The target was a PEP-CTERM protein-sorting domain-containing protein from Verrucomicrobiota.

Target sequence: MKYSKALQLITFSATVGIASAANILVSASDTSEIEAFLAANYSDANVTAAGDFSNFNAASTQSALDGVDLVIIGRSLSSSAYANGNADGYNGLEIPVLNFTSYTARNAGNRMGWHTGSATNNKSVAGNETTITAAGSNLLGVPAGAYDLFDTNVGGDFNGLGTGTASVGGGNVLATIGGDILAAYWETGAAPGDPASAGVDTFPAPRLLMNLDDDPRPTGEFTAQTELGLSLTIQTIGDFGGLTPVPEPSSALLGLTGLGLLFIRRRK

Starting binder sequence: NELLDAFEKRVAALGIVGGSNMSDAEIAAYAKKLRDLPKEEIEDLIKAVRESHDLDRFDRKFYLKLLERIAQ

Modelled complex:
Amino acid sequence: MKYSKALQLITFSATVGIASAANILVSASDTSEIEAFLAANYSDANVTAAGDFSNFNAASTQSALDGVDLVIIGRSLSSSAYANGNADGYNGLEIPVLNFTSYTARNAGNRMGWHTGSATNNKSVAGNETTITAAGSNLLGVPAGAYDLFDTNVGGDFNGLGTGTASVGGGNVLATIGGDILAAYWETGAAPGDPASAGVDTFPAPRLLMNLDDDPRPTGEFTAQTELGLSLTIQTIGDFGGLTPVPEPSSALLGLTGLGLLFIRRRK
Amino acid sequence: NELLDAFEKRVAALGIVGGSNMSDAEIAAYAKKLRDLPKEEIEDLIKAVRESHDLDRFDRKFYLKLLERIAQ
Repeated sequence: MKYSKALQLITFSATVGIASAANILVSASDTSEIEAFLAANYSDANVTAAGDFSNFNAASTQSALDGVDLVIIGRSLSSSAYANGNADGYNGLEIPVLNFTSYTARNAGNRMGWHTGSATNNKSVAGNETTITAAGSNLLGVPAGAYDLFDTNVGGDFNGLGTGTASVGGGNVLATIGGDILAAYWETGAAPGDPASAGVDTFPAPRLLMNLDDDPRPTGEFTAQTELGLSLTIQTIGDFGGLTPVPEPSSALLGLTGLGLLFIRRRK
Repeated sequence: NELLDAFEKRVAALGIVGGSNMSDAEIAAYAKKLRDLPKEEIEDLIKAVRESHDLDRFDRKFYLKLLERIAQ
């Protein structure tokens, strides 16, 4: 009951980067779970390139970027490869970039520098609330406060968060676990947390960090989330990338109303 | 950890780039670029890499392979 109004509010918070996103590049060493997630959840996601595109200046990467509307940096990767000129290249892209890990986003070793500080501190999920901030509430269309977004029965700790003392520069922290950064957003023109490491003074297009847990849970970038956590992830990525979530089938609601109230709401 | 931070900066300056596709020959070539690391620092670095909470598992594996090869 508590989550049904929150889910509706997420769909109305579509001020974040709604565009007709069609072509997506996914950069990671293993992209298979991100590809499956996109195919399952969005009718208009067209992954045109997937693989290790960490070498930004390689001819193959530049060819793969041609015509791309959204870049996704995964979590199954060597984050040190997203440093120096590669970080500068990705940070200079004039299209939205979704980043699934503070391992790449942090400034250590001249990585992407979206935020300062460490990537993780063995954050115990048990006893640590997942909090949506006031900024996250405005962007996601849900009330600020505590949420149950992660399954606490898998592993003891969440790894790969951004430390809570990190600077995000001109960005906004959207969600935290125990004060550590779970998600953050930078609008066009916002400064990264560490411009020197990032190789840009300001982002030329929106940036979204959404940390995925690399705890030894069942494999997969998305498997540690509760049903609500996954629903928020689907809506947030859809809003950021201009992607249209496929409706969850509700045969009872569709059968009662023909076209259904949910059907009408989702077709706005 | 200052020792690991200095190591990563040195790795970056030498153009050493890890990845899931790194062969043993590529590791050996990179290890040659790092031959002048003091042996005492290599053992401390291996410990720092194993204990770090800042490293993704791919970089941890890469750095361990690299440092263990240098220690040979």

All structures and effects on binding described here came from computation rather than measurement.

## Step 1: N1S

Replacing the binder's first residue, N1, with serine gave a design far superior to the start by the score. Neither side chain kept a steady contact with the target. Elsewhere, however, the backbones of binder G18 and H53 gained hydrogen bonds to target S80 and T120, respectively, and binder D54 gained one to the T120 backbone. These bonds may have contributed, although how the swap produced them was unclear. The N1S design became the current lead.

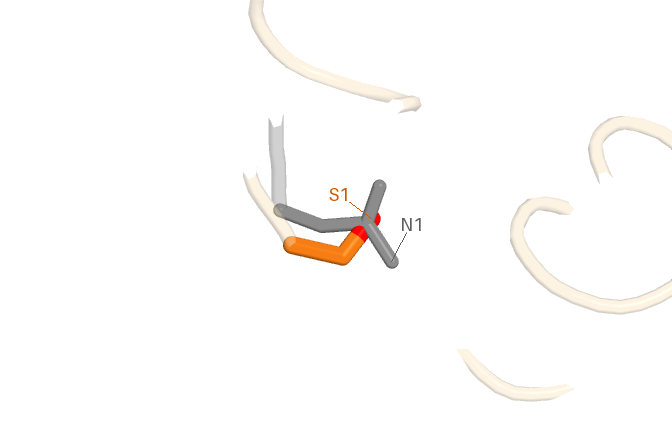
The N1S swap, with the old side chain in gray and the new in orange; target residues, blue in these close-ups, are too distant to appear. These views use one predicted model apiece and draw its polar contacts as dashes; the text goes by what most predictions agree on, which may be fewer bonds.

## Step 2: R57E

The calculation strongly disfavored R57E, in the binder's fourth helix. The arginine had hydrogen-bonded to target S76, whereas the glutamate found no lasting partner. Binder H53 and D54 also lost contacts with target A119 and T120. A shorter, oppositely charged side chain apparently could not replace the arginine, and its effect seemed to spread to the preceding loop. R57 was retained.

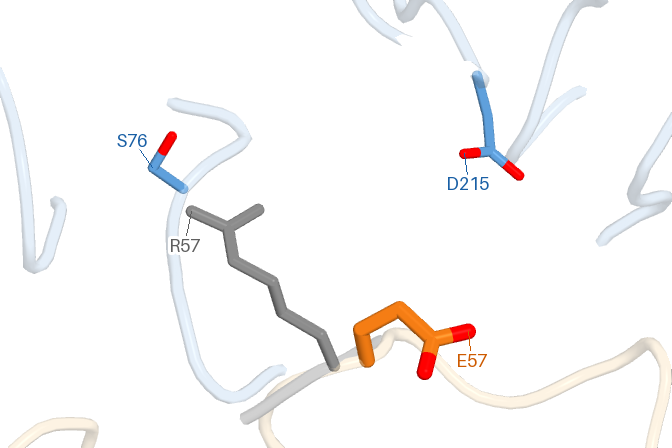
R57E beside target S76 and D215.

## Step 3: V11I/S20D/R57P

The predicted effect of V11I/S20D/R57P was negative. Binder position 11, in the first helix, made no steady target contact with either residue, and loop position 20 remained at the fringe of target S29. P57 rested against target P218 but could not donate the arginine's hydrogen bond to S76. The binder's G18 lost its bond to target S80, and its H53 backbone switched from target T120 to N121. Proline was a plausible cause, though the swaps were not separated, and none was kept.

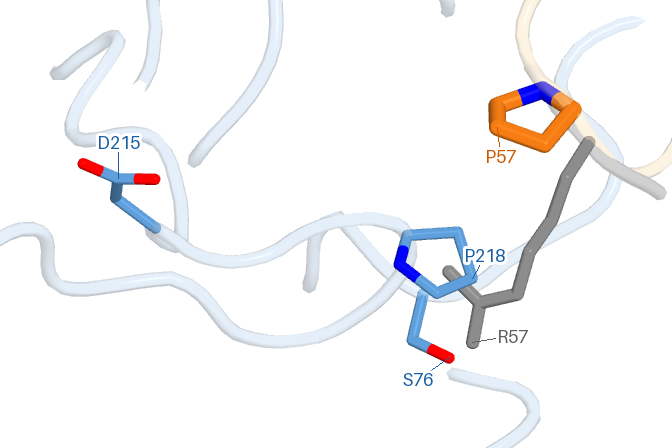
R57P with target S76, D215 and P218.

## Step 4: E8I

E8I, in the first helix, proved far inferior to the current lead by the score. Binder E8 had formed a salt bridge with target R111, and without it the model could not place the binder reliably. Because this swap came alone, it showed directly that the position mattered, probably because a hydrocarbon side chain cannot pair with arginine's positive charge. The glutamate stayed.

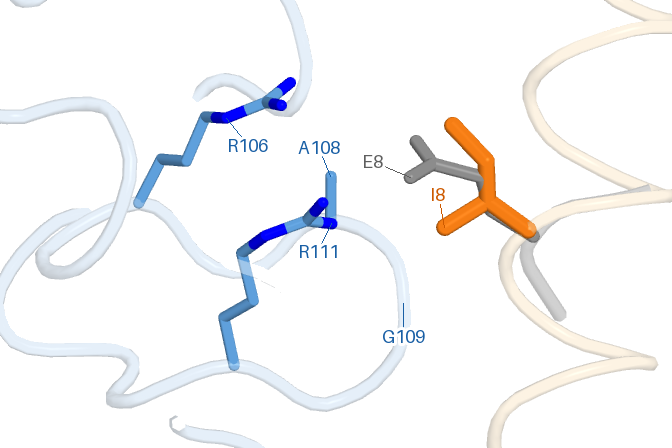
E8I overlaid on the earlier design's pose, with target R106, A108, G109 and R111.

## Step 5: D5S/D54Y/D59S

Together, D5S/D54Y/D59S had a strongly negative predicted effect and were discarded. Binder D5 had only grazed target S118, but loop residue D54 had hydrogen-bonded to target T120. D59, in the fourth helix, had bonded to target S78, S79 and S80 while forming a salt bridge with R111. Serine lacks that charge and reach, and tyrosine is much bulkier than aspartate. No dependable pose emerged, and the loss could not be assigned to one swap.

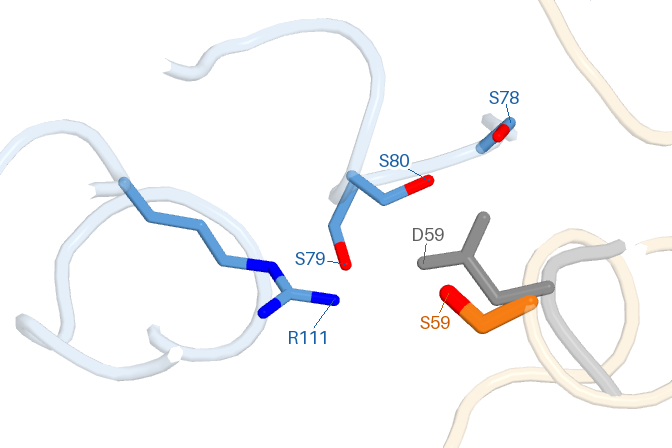
D59S superimposed on the earlier pose, near target S78, S79, S80 and R111.

## Step 6: S20L/H53T/F58D

The combination S20L/H53T/F58D was heavily disfavored by the calculation. In the current lead, binder F58 lay against target S29, S76, L77 and S78, binder H53 rested on target N122, and S20 made only glancing contact. Exchanging a broad aromatic ring for a small charged group probably removed useful packing, although the other swaps may have shared responsibility. The variant's position on the target was uncertain, and it was dropped.

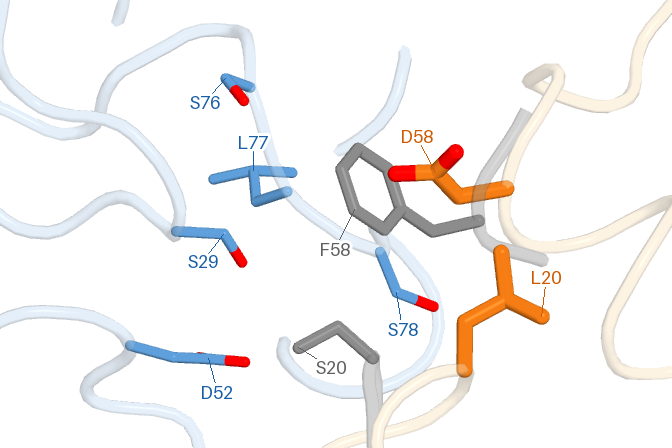
F58D and S20L among target S29, D52, S76, L77 and S78.

## Step 7: S20D/R57P

S20D/R57P was inferior by the score, as it had been alongside V11I. Binder D20 only brushed target S29, and P57 held no steady contact in place of the bond to target S76. The backbones of binder G18, G19 and H53 lost their bonds to target S80, S78 and T120, respectively, although H53 gained one to N121. V11I was therefore unnecessary for a setback, and the current lead stood.

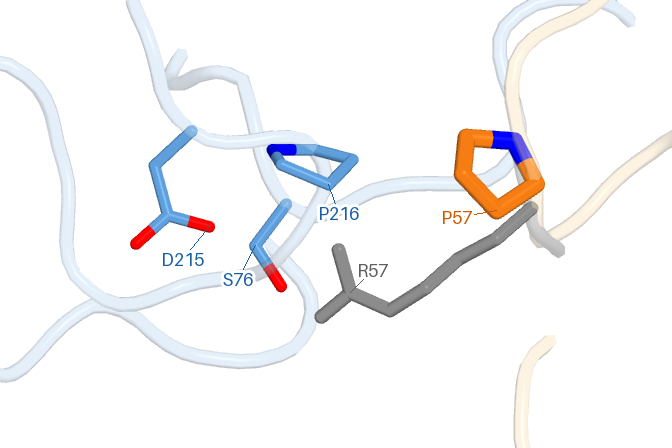
R57P near target S76, D215 and P216.

## Step 8: L14Q/K32E

For L14Q/K32E, the predicted effect was positive. These binder positions, in the first and second helices, had no persistent target contact before or after. A hydrogen bond appeared between binder Y63 and target R111. The swaps made the binder more polar and more negative, which may have acted indirectly, but the contacts did not establish a cause. Both were carried into the current lead.

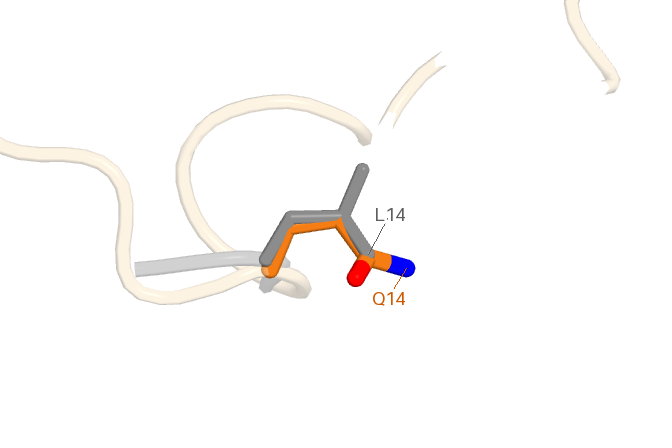
L14Q, with no target residue near enough to be drawn.

## Step 9: E8A/G18E/S20P

By the score, E8A/G18E/S20P fell far below the current lead. Alanine removed the charge that paired binder E8 with target R111, echoing step 4. In the binder's loop, the G18 backbone had bonded to target S80, and S20 had by then acquired bonds to target S29 and D52. Replacing a flexible glycine and introducing a rigid proline could also have distorted this loop. The variant had no convincing pose and was set aside.

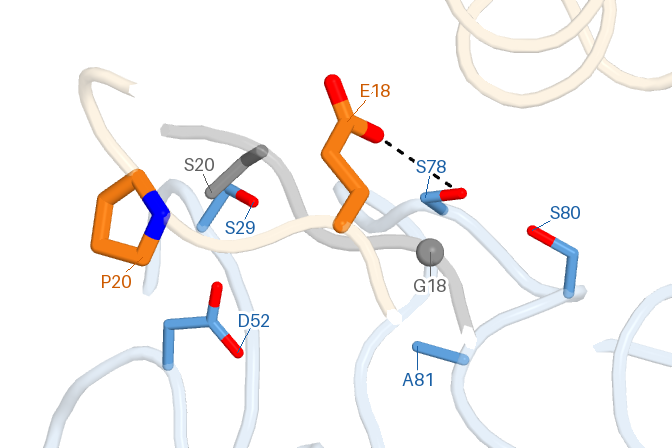
G18E and S20P with target S29, D52, S78, S80 and A81.

## Step 10: S20D/S23T/F62N

The calculation favored S20D/S23T/F62N. Binder D20 kept a hydrogen bond to target S29 but lost the one to target D52, now a nearby like charge. Loop position 23 remained without steady contact, and N62 gave up the phenylalanine's slight touch on target S80. The bonds from binder G18 to target S80 and from binder Y63 to target R111 also disappeared, so the contacts did not explain the gain.

All three swaps entered the current lead. Since D20 was acceptable here, R57P became the likelier source of the losses in steps 3 and 7.

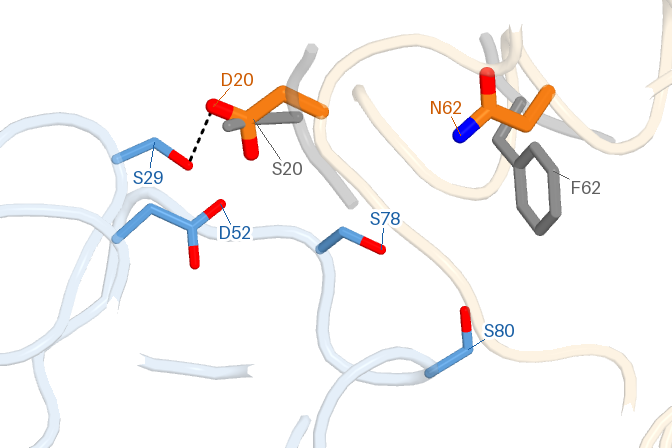
S20D and F62N with target S29, D52, S78 and S80.

## Step 11: D54Q/Y63R

D54Q/Y63R was strongly disfavored by the calculation. Binder Q54 hydrogen-bonded to target R106 and the A119 backbone but lost the aspartate's bonds to T120. In the fourth helix, R63 brought a positive charge close to target R111, where tyrosine had made only light contact. Binder D5 also lost a bond to target S118. Charge repulsion, the altered bonding or both could have been responsible, and neither swap was adopted.

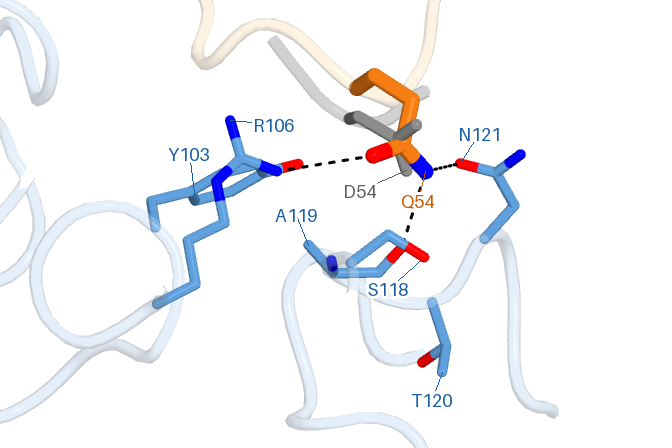
D54Q with target Y103, R106, S118, A119, T120 and N121.

## Step 12: V17F/L55Y/D59N

A large negative effect was predicted for V17F/L55Y/D59N. Binder V17 had nestled against target A81, while L55 had skimmed target Y103, R106 and R111, so larger rings at these loop positions may have caused crowding. N59 preserved the approximate shape of aspartate but lacked the charge for its salt bridge with target R111. No reliable pose was available to distinguish these explanations, and the current lead was unchanged.

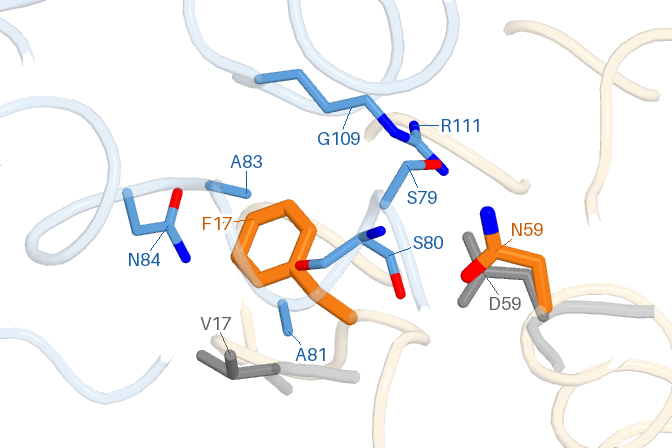
D59N and V17F placed on the earlier pose, with target S79, S80, A81, A83, N84, G109 and R111.

## Step 13: D54Y/R57A/D59L

The D54Y/R57A/D59L variant was markedly inferior by the score. It replaced the binder side chains that had bonded to target T120, S76 and the S78–S80 stretch, and again removed a salt bridge to R111. Alanine and leucine side chains cannot form hydrogen bonds, so these polar target groups probably lost their partners. The binder could not be positioned with confidence, and the swaps were abandoned.

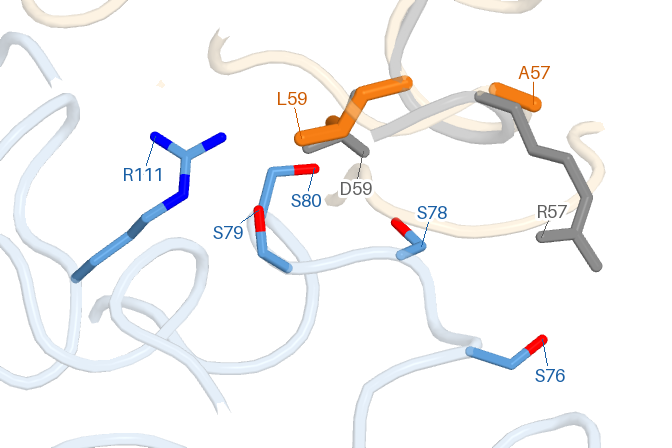
D59L and R57A overlaid on the earlier pose, with target S76, S78, S79, S80 and R111.

## Step 14: V17A/D54A/Y63D

With V17A/D54A/Y63D, the predicted effect was sharply negative. Alanine offered less surface than binder V17 for packing against target A81, and could not reproduce the side-chain bonds of binder D54 to target T120. An aspartate at binder position 63 might in principle have suited target R111, but any benefit was hidden in the combined result. The pose was unresolved, and nothing was carried forward.

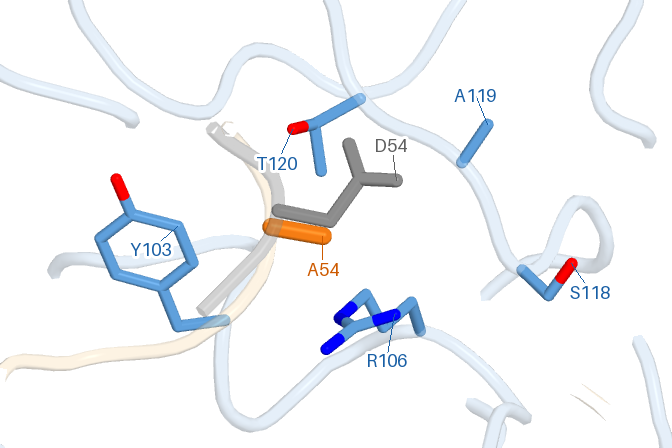
D54A superimposed on the earlier pose, with target Y103, R106, S118, A119 and T120.

## Step 15: A12Q/D54T

The calculation weighed heavily against A12Q/D54T. Binder A12, in the first helix, had sat against target G109 with its backbone bonded to target N84, a close fit that glutamine may have disrupted. T54 was polar but lacked the carboxylate that had engaged target T120. Again no trustworthy pose was obtained, and the current lead was retained.

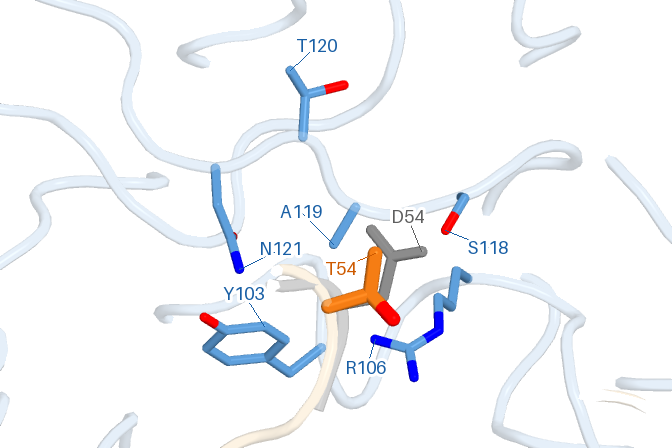
D54T with target Y103, R106, S118, A119, T120 and N121.

## The resulting design and the target's preferences

The best design came from step 10 and carried N1S/L14Q/S20D/S23T/K32E/F62N. It was far superior to the start by the score, and its interface was predicted with confidence.

Final binder sequence: SELLDAFEKRVAAQGIVGGDNMTDAEIAAYAEKLRDLPKEEIEDLIKAVRESHDLDRFDRKNYLKLLERIAQ

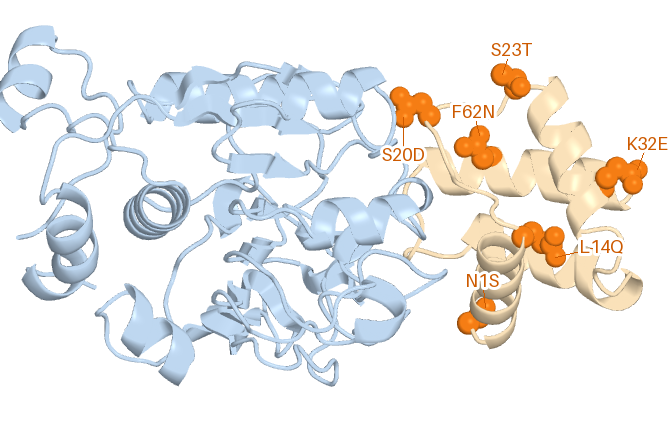
The final complex, with the target in pale blue, the binder in pale orange and the side chains changed from the start as orange spheres.

The predictions favored acidic binder residues facing the target's arginines and hydroxyl groups. E8 paired with target R106 and R111, D59 joined R111 to the serines S78–S80, and D54 bonded to target T120. Binder R57 supplied a long hydrogen-bond donor for target S76. Single swaps supported E8 and R57 directly, whereas every replacement of D54 or D59, though disfavored, came with other changes. Binder D5 and D56 also bonded to target S118 and S79, respectively, but their individual importance was not established.

Around these polar contacts, the models suggested keeping an aromatic ring at binder position 58 against target S76–S78, histidine at 53 against target N122, and compact residues at 12 and 17 against target G109 and A81. The changes to avoid were removal of the central carboxylates, glutamate or proline at 57 and, more tentatively, added bulk at close contacts or a positive charge beside target R111. The predicted gains came from swaps at the edge of the interface or away from it, with the central side chains left intact.